# Minibinder design review: TcrX from Calidithermus

The target was the putative transcriptional regulatory protein TcrX from Calidithermus, possibly a single domain of it.

Target sequence: MARVLIIEDGLMIQGYLRRVLRVAGFQVESVLSGEEGLKAVREYRPEVVILDYWLPGANGLTVLSQLKLERPGLPVILLTANDDPEVRREALALGADRFEVKPIDPQRLLDVVQGVLGTASG

Starting minibinder: RRRRRRRRRRRLRRYKKRFEQFPKWLASFFRARGMSDDSIARELFEFFGDFLESLFKDAEDPEEREDALKIAKEMKELLKEILEKLKKKR

All structures and effects on binding here were computed, not measured, and reflect how a structure prediction model judged the interface.

## Round 1

Three binder substitutions, F to A at position 19, F to W at 30 and E to A at 43, ranked far worse than the starting design, which remained the reference. In helix 1, A19 gave up the packing on target M12, while W30 still lay against target R19 and V23. In helix 2, A43 could not keep the salt bridge to target R19. Either loss could have mattered, as could the bulkier ring.

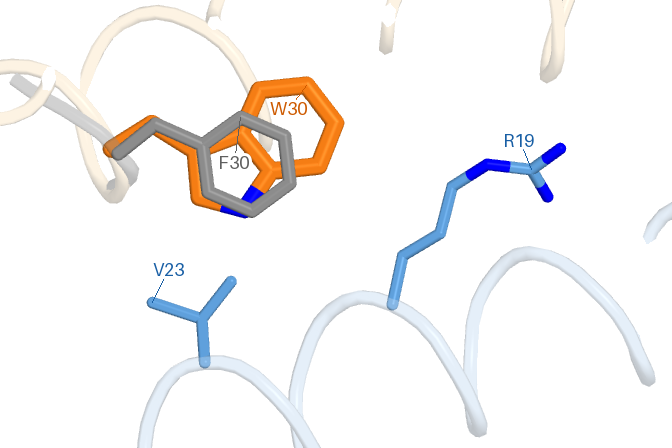
F to W at binder position 30 beside target R19 and V23, with the old side chain gray, the new one orange and target residues blue. Here and below, any dashes link polar atoms that lie close in one sampled model; the text counts only contacts that most of the models share.

## Round 2

M to L at position 35 and K to R at 57 were predicted to be harmless but no improvement, and were not kept. Loop residue L35 covered target V23 as methionine had. R57, in helix 2, added a hydrogen bond to the backbone of target D9, while binder F47 lost touch with target R19.

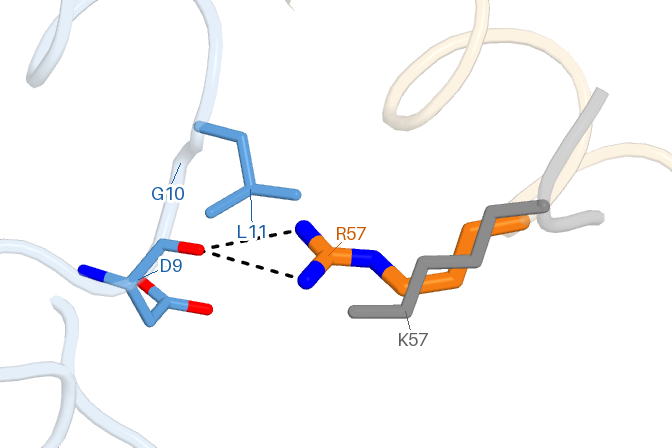
K to R at position 57, near target D9, G10 and L11.

## Round 3

With F to I at position 29, F to M at 47 and D to E at 50, the design came out far behind in the prediction. The model could not place it reliably. In the reference, F29 covered target V20, V23, P106 and L110, F47 covered target M12, G15, Y16 and R19, and D50 paired with target R18 and R19. Removing both rings probably left too little nonpolar packing.

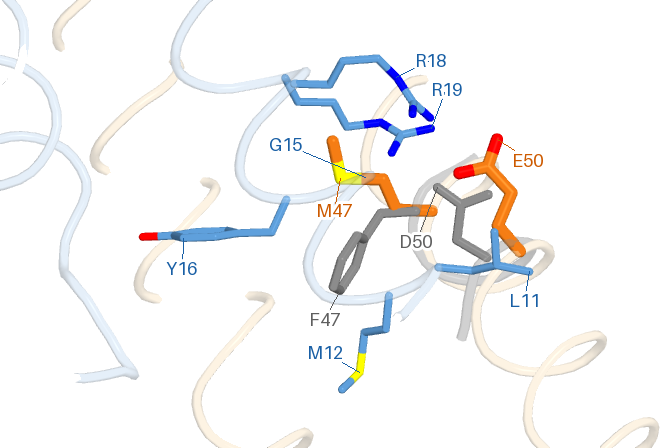
D to E at 50 and F to M at 47, overlaid on the earlier pose near target M12, Y16, R18 and R19.

## Round 4

F to Y at position 22 and K to R at 87 left the ranking essentially unchanged, so the reference stood. Y22, in helix 1, met the same target residues as phenylalanine (M12, I13, Y16 and P103), suggesting room for a hydroxyl. Position 87, in helix 3, made no lasting contact either way.

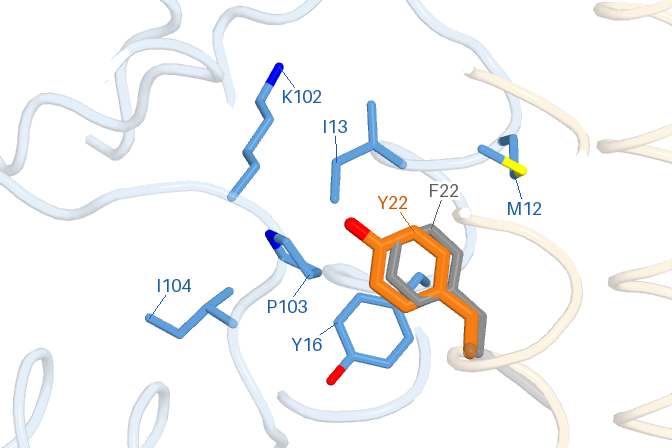
F to Y at position 22, among target M12, I13, Y16 and P103.

## Round 5

L to E at position 26 with F to D at 29 was predicted to be very harmful. No dependable binding arrangement emerged. L26 had rested on target Y16, next to the nonpolar patch under F29, and burying carboxylates there would probably cost hydration with little in return.

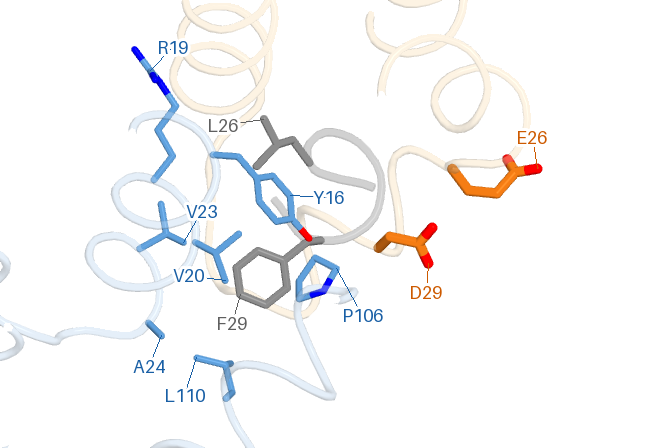
F to D at 29 and L to E at 26, overlaid on the earlier pose near target Y16, V20, V23 and P106.

## Round 6

The variant with R to I at position 18 and F to W at 30 ranked far worse. In helix 1, I18 settled on target M12, which arginine had only grazed, while binder F22 lost that contact. W30 again kept target R19 and V23. Its recurrence cast suspicion on tryptophan without isolating it.

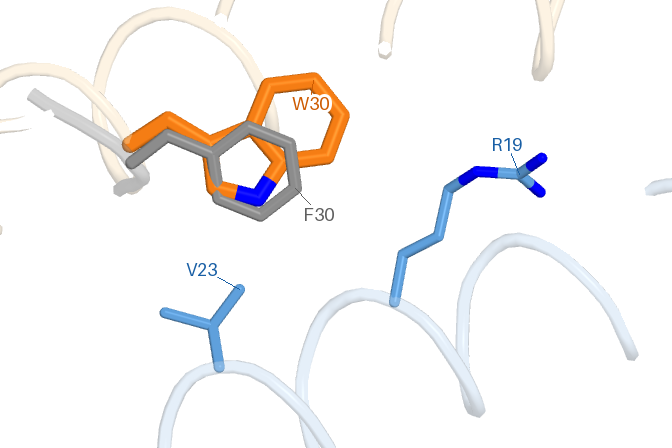
F to W at position 30, against target R19 and V23.

## Round 7

Combining F to W at position 30, E to D at 43 and S to M at 54 was predicted to weaken binding greatly. The binder's placement became uncertain. Besides carrying the larger ring, it had a shorter acid to reach target R19, and lacked the helix 2 serine that had hydrogen bonded to the backbone of target M12.

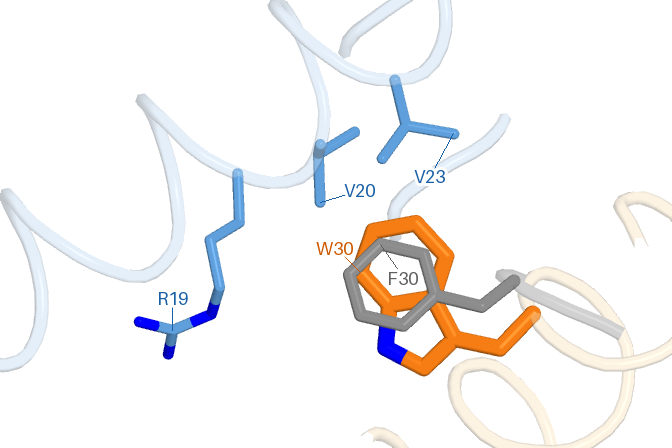
F to W at position 30, with target R19, V20 and V23.

## Round 8

W to Y at position 25, F to D at 29 and F to I at 30 put the design far behind in the prediction. No trustworthy complex was modelled. W25 had spanned target Y16 and the stretch from P103 to P106. Shrinking it and removing two nearby rings probably stripped much of helix 1's packing surface.

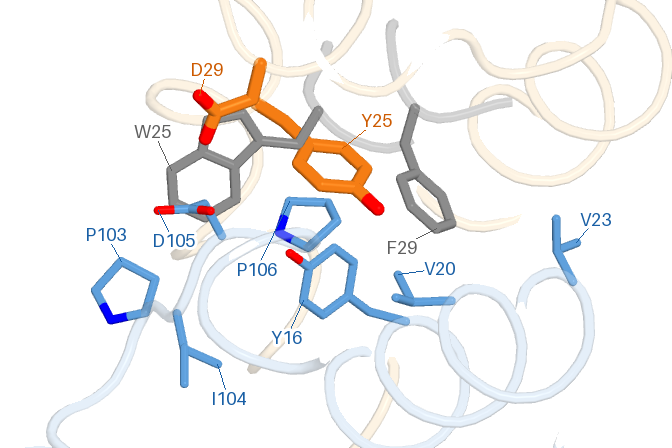
W to Y at 25 and F to D at 29, overlaid on the earlier pose near target Y16, V20, V23 and P103 to P106.

## Round 9

F to L at position 22, F to I at 29 and M to I at 35 ranked far worse. The model found no convincing fit. All three positions stayed hydrophobic, which suggested that shape mattered too: branched side chains may not replace flat rings against target Y16, P103 and P106.

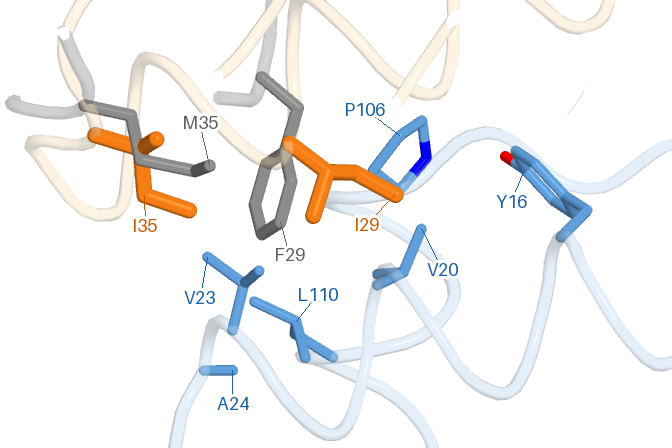
F to I at 29 and M to I at 35, overlaid on the earlier pose near target V20, V23 and P106.

## Round 10

The prediction put L to F at position 26 with E to R at 53 far behind the reference. F26 reached beyond target Y16 to R19 and V20, while binder F47 lost target R19. R53, in helix 2, hardly met target L11, which glutamate had packed against. Crowding or added positive charge near an arginine-bearing target helix may have been responsible.

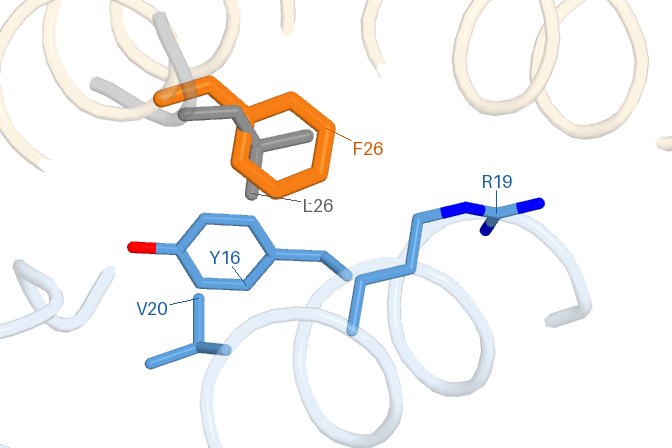
L to F at position 26, beside target Y16, R19 and V20.

## Round 11

M to Y at position 35 and E to K at 46 were together predicted to bind much more weakly. Y35 stayed on target V23, and K46, in helix 2, made a backbone hydrogen bond with target R19, which glutamate had only brushed. Binder F30, R33 and E53 lost target R19, A24 and L11, respectively. The ring may have disturbed local packing, and lysine put like charge near the arginine.

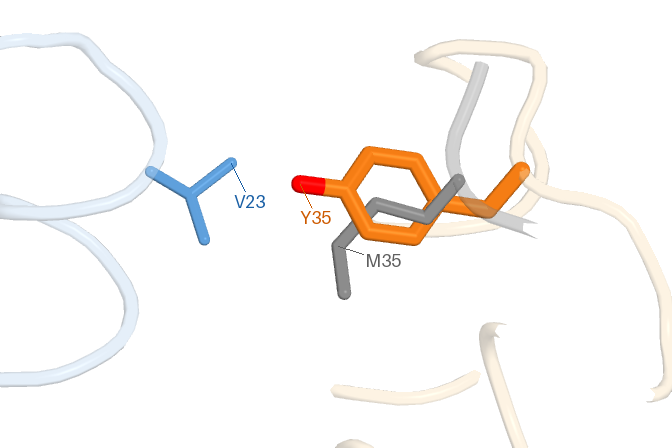
M to Y at position 35, next to target V23.

## Round 12

Substituting M to F at position 35 and F to E at 47 made the design rank far worse. F35 held target V23, but binder R33 again lost target A24. E47 kept target M12 and Y16, lost G15 and formed a salt bridge with R19. That ion pair apparently could not offset losing one ring and adding another in the loop.

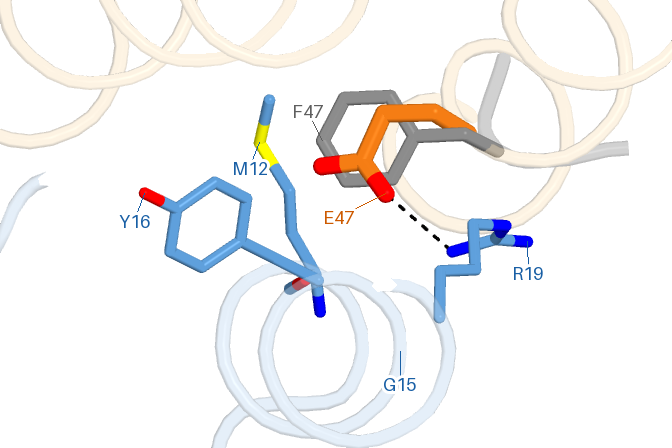
F to E at position 47, facing target M12, G15, Y16 and R19.

## Round 13

F to V at position 30, E to D at 43 and E to A at 46 proved very harmful in the prediction. The binder could not be positioned with confidence. All three had bordered target R19, so a smaller hydrophobe, a shorter acid and a missing charge plausibly left it poorly supported.

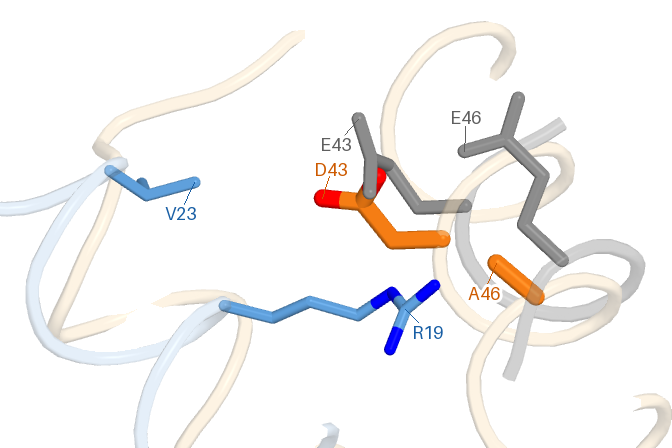
E to D at 43 and E to A at 46, overlaid on the earlier pose near target R19 and V23.

## Round 14

With Y to K at position 15, F to Y at 22 and E to A at 53, the design ranked better and became the reference. Position 15, in helix 1, had no stable target contact before or after, and Y22 kept its partners. A53 largely withdrew from target L11, and binder F30 left target R19. Y22 had brought no gain in round 4, pointing to the other substitutions or the combination, but the contacts did not explain the improvement.

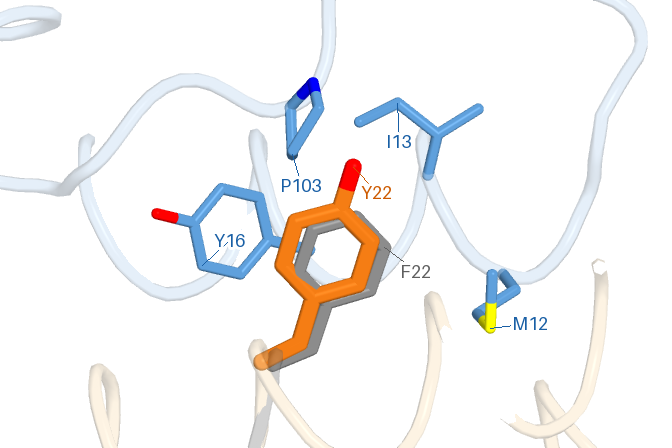
F to Y at position 22, with target M12, I13, Y16 and P103.

## Round 15

F to L at position 29, F to M at 47 and D to L at 50 came out behind the new reference in the prediction. L29 kept target V20 and V23 but lost P106 and L110, and M47 kept target Y16 and R19 but lost M12 and G15. L50 traded its salt bridge with target R19 for packing on L11. Smaller shifts, including a hydrogen bond from binder R33 to the backbone of target V23, apparently did not compensate.

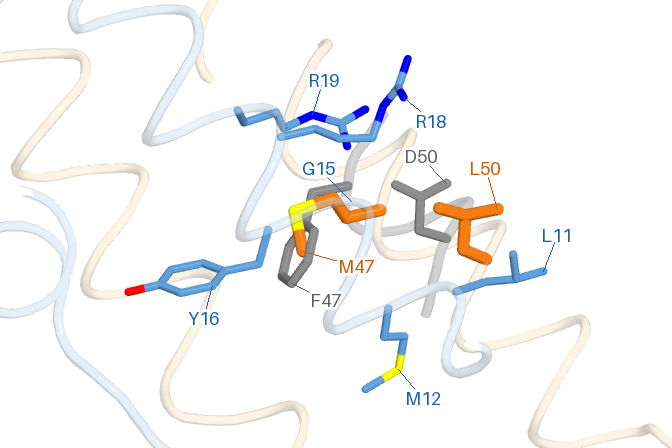
F to M at 47 and D to L at 50, near target L11, M12, Y16 and R19.

## Round 16

M to L at position 35 and K to R at 87 ranked about level with the reference and were dropped. L35 again covered target V23, position 87 stayed out of contact, and binder F30 regained target R19. Leucine thus seemed an adequate stand-in for methionine.

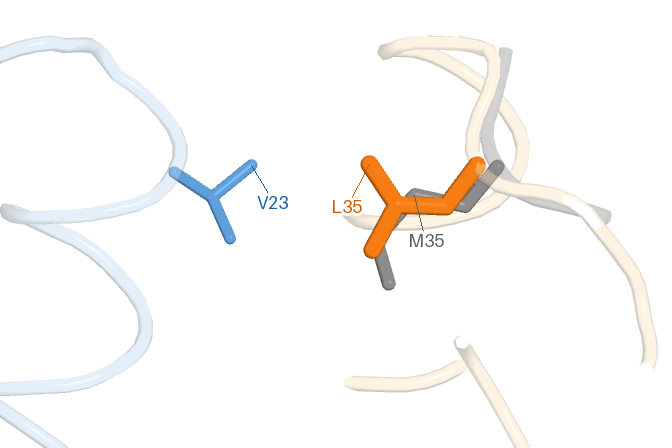
M to L at position 35, beside target V23.

## Round 17

R to S at position 1 and P to T at 23 were predicted to bind more tightly, and both were kept. Neither the binder's N-terminus nor position 23, in helix 1, held a lasting target contact before or after. Elsewhere, binder R18 gained target P103 and L26 gained target R19. Replacing proline may have let the helix seat better, though the two substitutions were not separated.

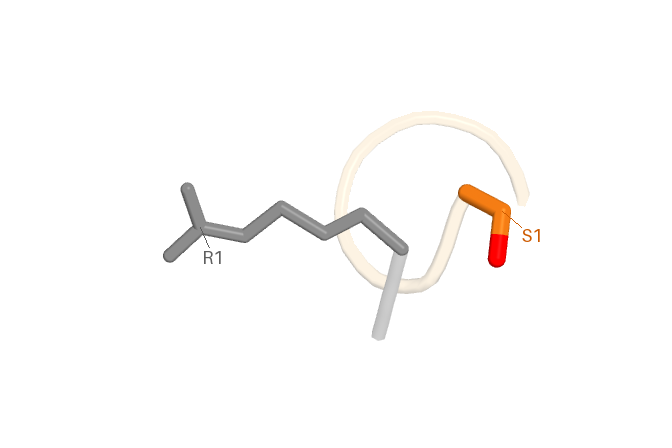
R to S at position 1, with no target residue close enough to draw.

## Final design

The best design carried the substitutions from rounds 14 and 17. It ranked far better than the start, with a confidently predicted interface.

Final sequence: SRRRRRRRRRRLRRKKKRFEQYTKWLASFFRARGMSDDSIARELFEFFGDFLASLFKDAEDPEEREDALKIAKEMKELLKEILEKLKKKR

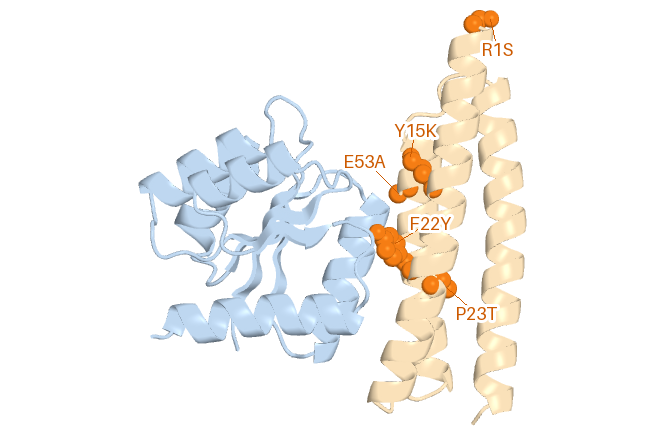
The final complex, with the target pale blue, the binder pale orange and side chains that differ from the start as orange spheres.

## What the predictions favored

The predictions favored broad aromatic coverage of the target's helical face from M12 to A24 and the adjoining stretch from P103 to L110. On the binder, this meant F or Y at 22, W25 across target Y16 and P103 to P106, F29 over target V20, V23, P106 and L110, and F47 along target M12 to R19. Binder F19 and F51 added packing on target M12, and L26 on target Y16 and R19. Target V23 was covered by binder F30, R33 and either M or L at 35.

Target R19 favored acidic partners, forming salt bridges with binder E43, E46 and D50 in the final model. Gains came with this core preserved and peripheral positions changed.

The predictions argued against acids at binder positions 26, 29 and 47, aliphatic replacements for the core rings, tryptophan at 30, aromatics at 26 or 35, and shortening or removing the acids around target R19. Each was tried only alongside other substitutions, so these were patterns rather than isolated effects.